# Reading replacements in a minibinder for Leucine-rich repeat-containing protein 20

The target is Leucine-rich repeat-containing protein 20 from Schizophora.

Target sequence: MAHAVVRVVERCENAQDNESLDLSECQLMQIPDAVYHLMRNTQLKTCDLSSNVIKKIPAKFALKFNLITDLNLSHNQMTKLPDELADLNALARLNISHNSFIVLPPVVFKMPKLRELDASHNAIIEIDTDEMITSDNLELVNLRHNPLGRTCHRKLKNVSTSFRLEISEYNEDDDW

Starting binder sequence: SGNITKKQAERAIALIERIEEIAKIRTPSKEELLGFIKEFRRITGKGSKELRKRFIEALQKLVD

Here is the predicted structure of the unmutated complex.
């Protein structure tokens, strides 16, 4: 516990210098309030929260860090994203891989600058293909290693998108 | 098509109802979540659109 607090403070101090907050592998269950205080005068551009045990991101995250372009939430225990993440108006790259999402969070389609989404290695069963087709800014969407249903998988293989879409081949042994 | 037997439909509904009861008590591990998905598909095969929708709704309640 004491080492975890010192590590978080050191990571925040480094981010004050380079606008890149690395809180990966900090055993966090949530973003500590001290992070918001320590970063209050820093215009963060990247935030790495990967490889923690986070279940939820609070709505205030988008308010406090509204200039980030890169957000890594991979390797956590997340099932939802708050609607307020749509307020990350500069976010270009979002990694939510290796979490527990059962649906693709609808907020990702409301992020106005999002270009790259990694949602691989989740529990996503179904995706609204109509919303994917109408997304204007996406360049890459990775959905590999999700238990997509047979119908959803077929629709995704046949959809014409303006972006690169990665899905796993359908495996009948998984009975998806 | 949604051609499942009455027995398959009854088993799928029982699974959905079990998930809805668990959602009142606790959050599953990712392994449990994937297990429920595999079990549902084993029961329904090609499935029913109506039962699949209800199953997804039950899973959503289970995780939050």
């Amino acid at each position: 516990m004491a080492h975890a607090v010192v590590r978080v403070v050191e990571r925040c101090e480094n981010a004050q210098d380079n606008e890149s907050l690395d809180l990966s592998e900090c055993q966090l269950m949530q973003i500590p309030d001290a992070v918001y205080h320590l970063m209050r005068n820093t215009q963060l551009k990247t935030c790495d929260l990967s490889s923690n045990v986070i279940k939820k991101i609070p709505a205030k995250f988008a308010l406090k860090f509204n200039l980030i372009t890169d957000l890594n939430l991979s390797h956590n225990q997340m099932t939802k994203l708050p609607d307020e993440l749509a307020d990350l108006n500069a976010l270009a790259r979002l990694n939510i891989s290796h979490n527990s999402f059962i649906v693709l969070p609808p907020v990702v389609f409301k992020m106005p600058k999002l270009r790259e989404l990694d949602a691989s290695h989740n529990a996503i069963i179904e995706i609204d293909t109509d919303e994917m087709i109408t997304s204007d800014n996406l360049e890459l969407v990775n959905l590999r290693h999700n238990p997509l249903g047979r119908t959803c998988h077929r629709k995704l293989k046949n959809v014409s998108t303006s972006f690169r879409l990665e899905i796993s081949e359908y495996n009948e042994d998984d009975d998806w | 098509s949604g051609n499942i037997t009455k027995k398959q439909a009854e088993r799928a509904i029982a699974l959905i109802e079990r998930i809805e009861e668990i959602a009142k008590i606790r959050t599953p591990s990712k392994e449990e979540l994937l297990g429920f998905i595999k079990e549902f598909r084993r029961i329904t095969g090609k499935g029913s659109k109506e039962l699949r929708k209800r199953f997804i709704e039950a899973l959503q309640k289970l995780v939050d």

All structures and outcomes here come from computation, and none has been measured in an experiment.

## D64E

The binder's last residue, Asp64, only grazes target Lys56 and Lys80. What's the verdict on D64E? Neutral, with predicted binding unchanged, so the starting design remains the parent sequence. Glu64 brushes target Lys80, and keeping the same charge at a loose contact probably changes little.

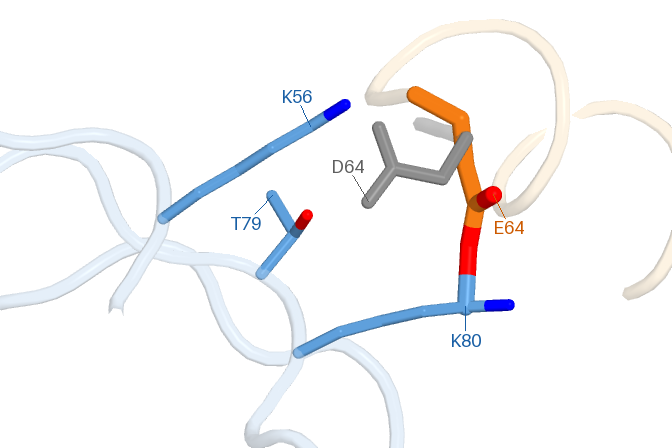
D64E beside target Lys56, Thr79 and Lys80, with the old side chain gray, the new one orange and target residues blue. Dashes in these pictures mark polar contacts in a single prediction; the text follows the consensus of the predictions, so the two can differ.

## K30S

Lys30, in binder helix 2, hydrogen-bonds to the backbone of target Asn99 and His121 and rests against Asn99 and Asn122. Following K30S, how does the mutant compare with the parent sequence? It is predicted to bind worse. No reliable bound arrangement emerges, perhaps because serine is too short to reach those backbone groups.

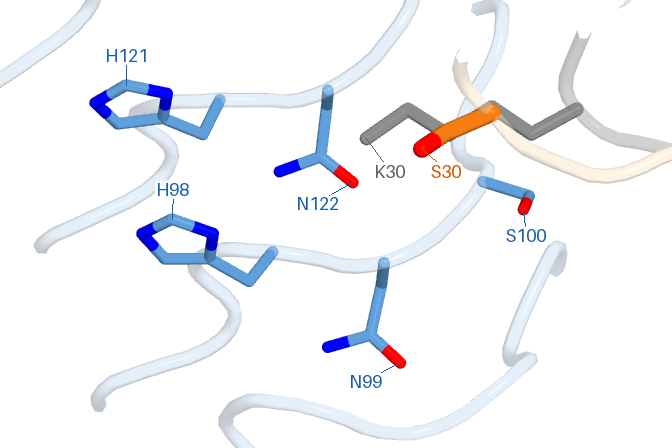
K30S with target Asn99, His121 and Asn122.

## I37V

Ile37, also in binder helix 2, nestles against target Ile125, Pro147 and Trp176. Does I37V bring about stronger predicted binding? No, it weakens. The mutant cannot be placed with confidence, which suggests that even one methyl group matters on this hydrophobic patch.

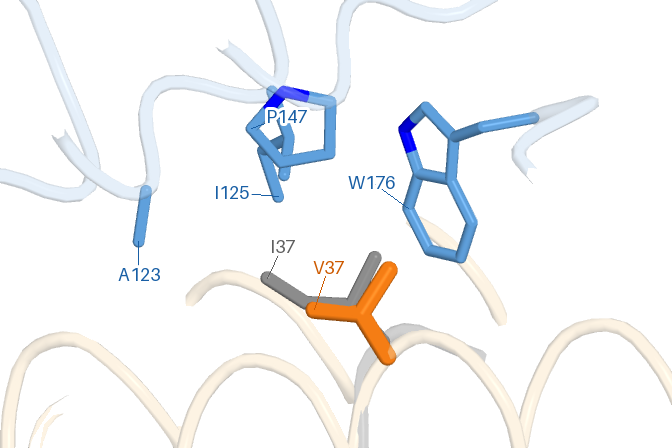
I37V with target Ile125, Pro147 and Trp176.

## I37L

Leucine offers the same volume as binder Ile37 to target Ile125, Pro147 and Trp176. Would you expect I37L to loosen the binder's hold? Yes, the modelled hold loosens, and the placement is again uncertain. Leucine branches farther from the backbone, so shape seems to matter along with size.

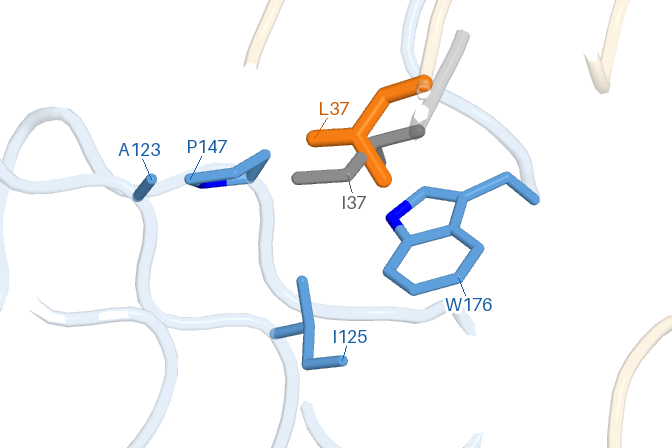
I37L with target Ile125, Pro147 and Trp176.

## Q60V

Gln60, in binder helix 3, lies against target Ile102. What would you expect from Q60V? Expect roughly unchanged binding, so glutamine stays. Val60 only skims Ile102, suggesting that this contact contributes little. Elsewhere, binder Lys46 comes near target Arg150, another positive charge.

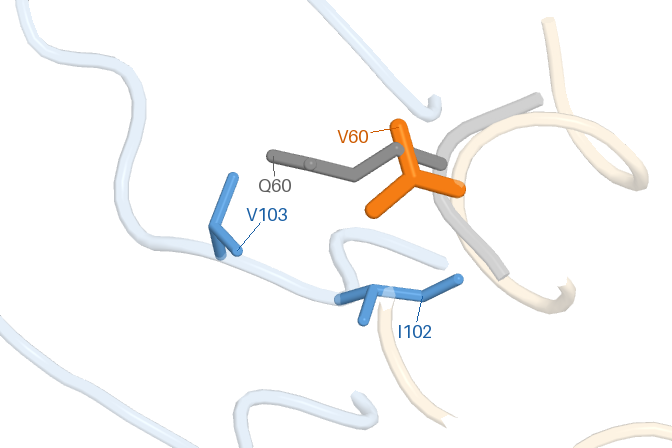
Q60V with target Ile102 and Val103.

## V63T

Val63, in binder helix 3, contacts target Thr79 and Ile102. What's the verdict on V63T? Predicted binding is about the same, and valine stays. Thr63 rests against Thr79 and hydrogen-bonds to it. That gain may be offset as binder Leu33 leaves target Ile102 and Ala123, and binder Lys46 approaches target Arg150.

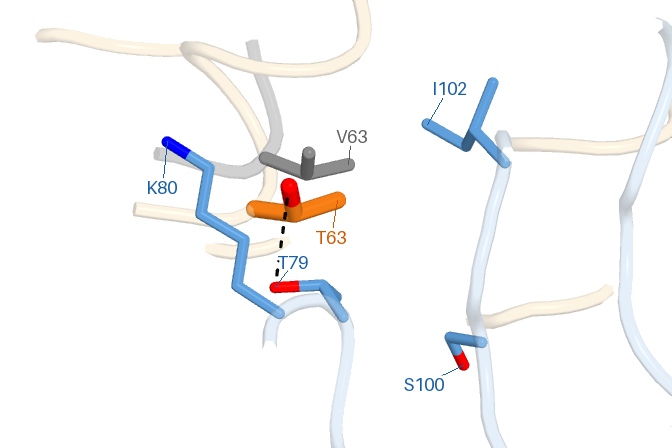
V63T with target Thr79 and Ile102.

## K30N

Binder Lys30 donates hydrogen bonds to the backbone of target Asn99 and His121, and asparagine is also a donor. Following K30N, how does the mutant compare? Its computed binding is worse than that of the parent sequence, with no dependable placement. Like serine, asparagine lacks lysine's reach and charge, and either may be needed.

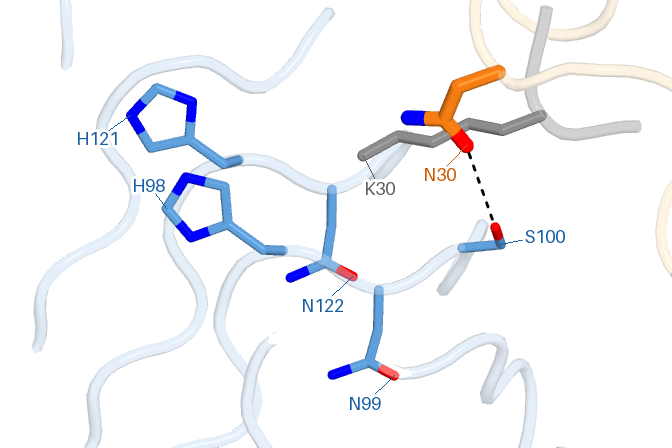
K30N with target Asn99, His121 and Asn122.

## R41Q

Arg41, in binder helix 2, hydrogen-bonds to the backbone of target Pro147 and leans on Trp176. Does R41Q strengthen predicted binding? Yes, it does, and this mutant becomes the parent sequence.

Gln41 keeps the hydrogen bond and gives up Trp176. Binder Ile37, Lys38 and Phe55 gain contacts with target Ala123, Trp176 and Ile125, respectively. The smaller side chain may let both helices settle more snugly.

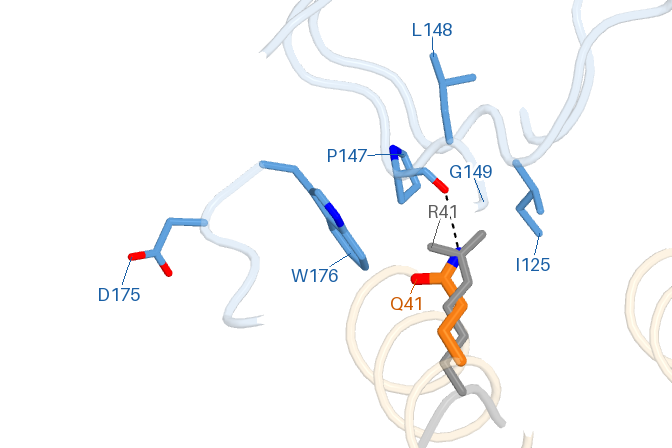
R41Q with target Pro147 and Trp176.

## L62A

Leu62, in binder helix 3, has no lasting contact with the target. Would you expect L62A to loosen the hold? No, the predicted hold tightens greatly, and L62A joins R41Q in the parent sequence.

Ala62 makes no lasting contact either. Binder Gln60 now meets target Lys80, while binder Leu33 leaves target Ile102 and Ala123. These shifts do not explain so large a gain, though a change in how the binder's helices sit together might.

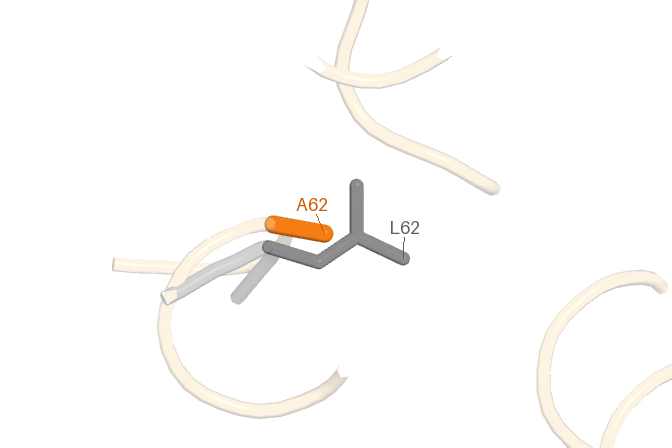
L62A, with no target residue near enough to draw.

## D64E revisited

Binder Asp64 now lightly brushes target Thr79 and Lys80. What would you expect from D64E in this setting? Expect weaker binding. Glu64 finds no steady partner, and binder Gln60 moves from target Lys80 to Ile102 and Val103. The same replacement was neutral earlier, so its effect appears to depend on the surrounding sequence.

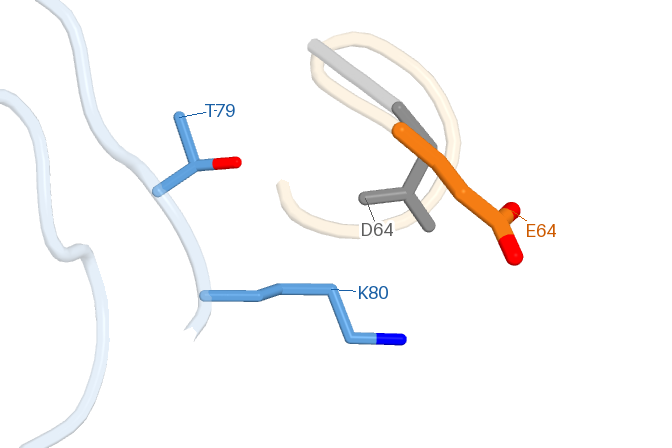
D64E with target Thr79 and Lys80.

## R42L

Arg42, in binder helix 2, just reaches target Asp175. What's the verdict on R42L? Neutral for predicted binding, so arginine stays. Leu42 makes no persistent contact, and binder Gln60 loses target Lys80. Neither lost contact seems essential.

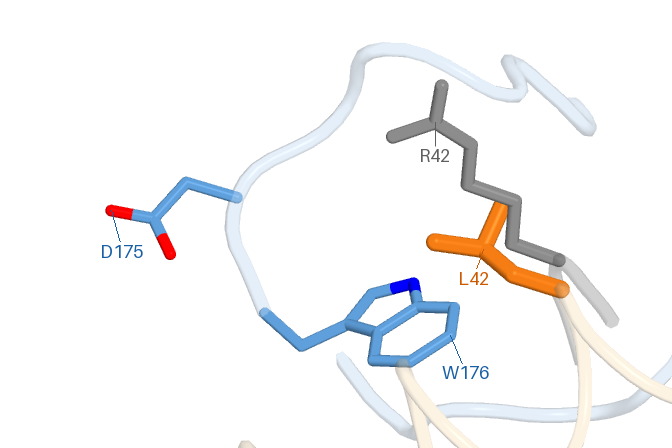
R42L with target Asp175 and Trp176.

## R42Q

R42Q puts a neutral, polar side chain where binder Arg42 grazes target Asp175. How does this mutant compare with the parent sequence? It is predicted to bind comparably and is not kept. Gln42 brushes target Glu172 and Asp173. With leucine also tolerated, the charge here probably matters little.

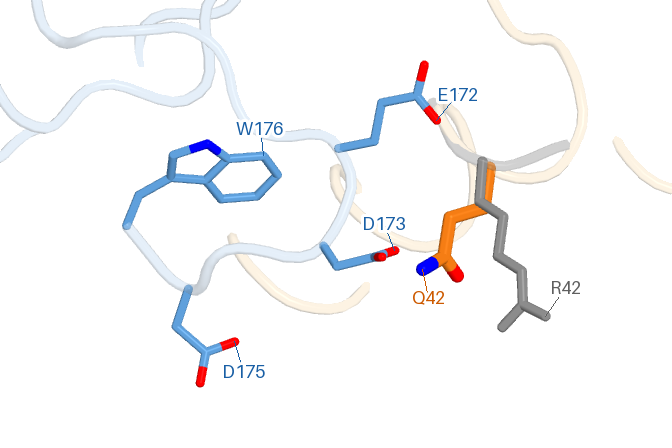
R42Q with target Glu172, Asp173 and Asp175.

## D64H

D64H replaces the binder's terminal aspartate, which skims target Thr79 and Lys80, with a ring. Does it bring about stronger predicted binding? No, it weakens. His64 lies against Lys80, while binder Gln60 loses its contact there. Closer contact may be a poor trade for a negative side chain near that lysine.

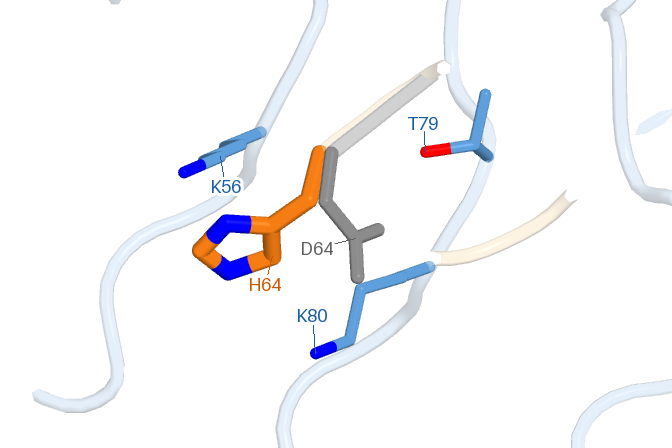
D64H with target Lys56, Thr79 and Lys80.

## I37L revisited

Binder Ile37 now sits against target Ala123, Ile125 and Pro147. Would you expect I37L to loosen the hold of this parent sequence? Yes, the predicted hold loosens sharply, and no trustworthy complex emerges. As before, the patch seems to fit isoleucine's particular shape.

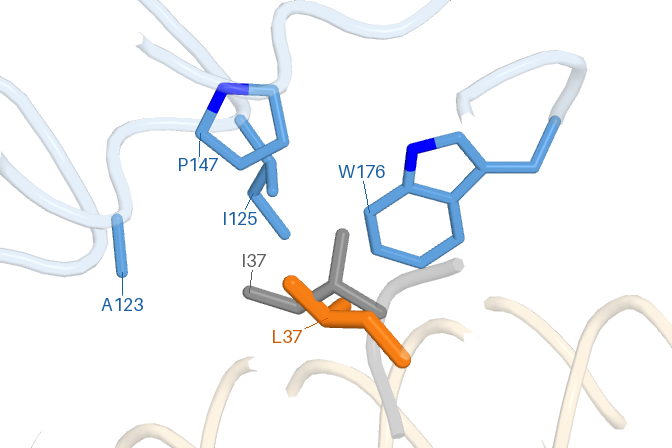
I37L with target Ala123, Ile125 and Pro147.

## L34H

Leu34, in binder helix 2, covers target Ala123 and Pro147. What would you expect from L34H? Expect much weaker binding.

His34 keeps both contacts and adds a hydrogen bond to the backbone of target Asn122. However, binder Lys30 no longer nestles against target Asn99, nor binder Lys46 against target Arg150. A polar ring on this nonpolar spot may cost more than its hydrogen bond returns.

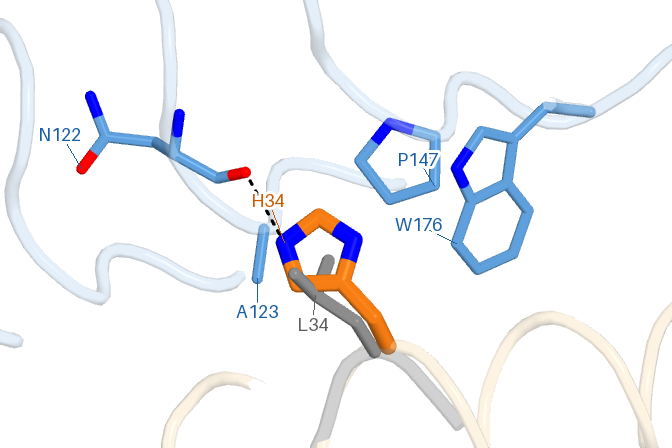
L34H with target Asn122, Ala123 and Pro147.

## Q60D

Binder Gln60 rests against target Lys80. What's the verdict on Q60D? Unfavorable, with weaker predicted binding. Asp60 does form a salt bridge with Lys80, so the contacts alone do not explain the loss. Aspartate is a poor helix former, which may contribute.

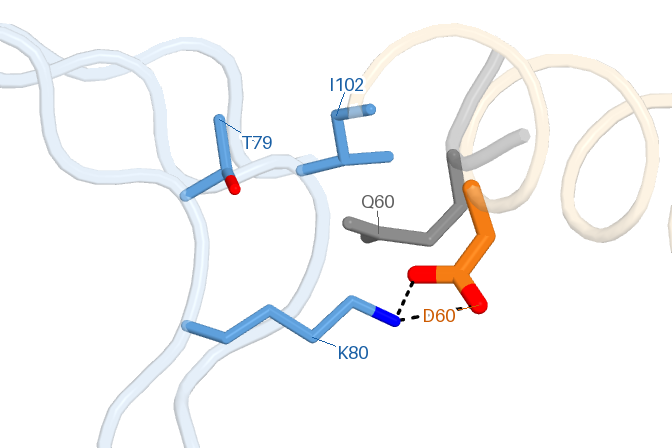
Q60D with target Thr79, Lys80 and Ile102.

## D64P

D64P puts a rigid residue where binder Asp64 grazes target Thr79 and Lys80. How does the mutant compare with the parent sequence? It is predicted to bind worse.

Pro64 only brushes target Lys56 and Thr79. All three replacements of Asp64 in this parent sequence separate binder Gln60 from target Lys80, but R42L does so without penalty, so that is at most a partial explanation.

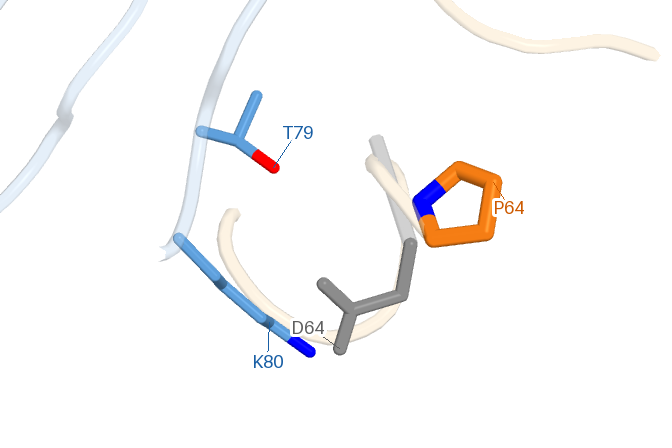
D64P with target Thr79 and Lys80.

## L59Q

Leu59, in binder helix 3, presses against target Ile102. Does L59Q strengthen predicted binding? No, it weakens greatly, and the binder's position becomes uncertain. A polar amide probably cannot stand in for leucine in this hydrophobic pairing.

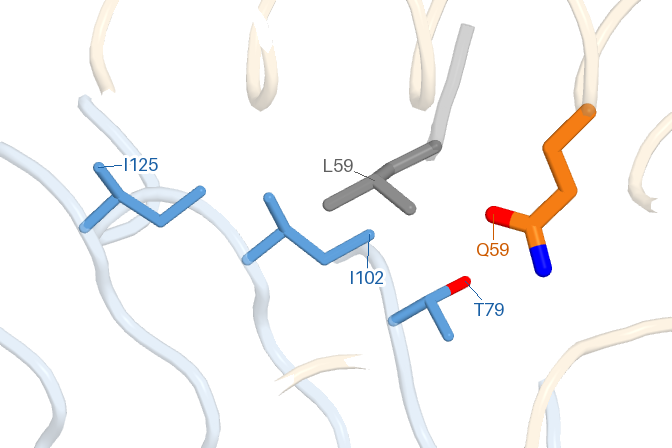
L59Q laid onto the earlier design's pose, with target Thr79, Ile102 and Ile125.

## K46D

Lys46, in a binder loop, lies against target Arg150 and near the similarly charged Arg154. Would you expect K46D to loosen the hold? No, the modelled hold tightens, and the replacement is kept.

Asp46 sits against target Arg150 and Thr151, hydrogen-bonding to the backbone of both and to the Thr151 side chain, while binder Gln60 loses target Lys80. Arg150 and Thr151 begin a target helix, where free backbone NH groups typically welcome aspartate. Capping that helix and removing the repulsion probably both help.

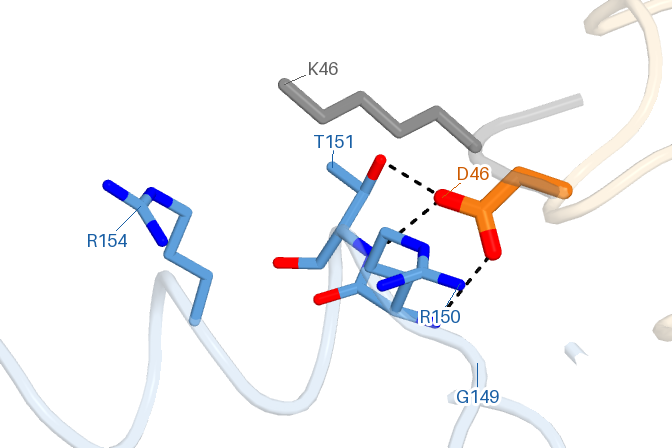
K46D with target Arg150, Thr151 and Arg154.

## R41Q, K46D and L62A together

The best design overall carries these three replacements and is predicted to bind far better than the start, with a confidently modelled interface.

Final binder sequence: SGNITKKQAERAIALIERIEEIAKIRTPSKEELLGFIKEFQRITGDGSKELRKRFIEALQKAVD

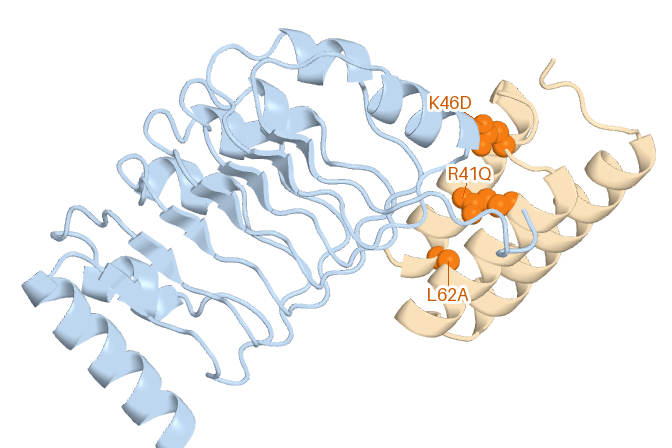
The final complex, with the target pale blue, the binder pale orange and the R41Q, K46D and L62A side chains as orange spheres.

## What this target wants from a binder

The predictions favor a hydrophobic face laid across the target's loops. Binder Leu34 and Ile37 cover target Ala123 and Pro147, with Ile37 also reaching Ile125, and binder Leu59 covers target Ile102. Binder Phe55 and Ile56 add contacts with target Ile125, and binder Arg52 forms a salt bridge with target Glu126, though no mutant tests these three.

Around that face, the predictions favor side chains that hydrogen-bond to the target's backbone: a long lysine at binder position 30, glutamine at 41 and aspartate at 46. They also prefer alanine to leucine at 62 and aspartate at 64, for less clear reasons. Position 42 is tolerant, as are 60 to valine and 63 to threonine in the starting design.

They disfavor shortening binder Lys30, reshaping Ile37, putting polar residues at 34 or 59, placing aspartate at 60, and leaving a positive charge at 46 beside the target's arginines.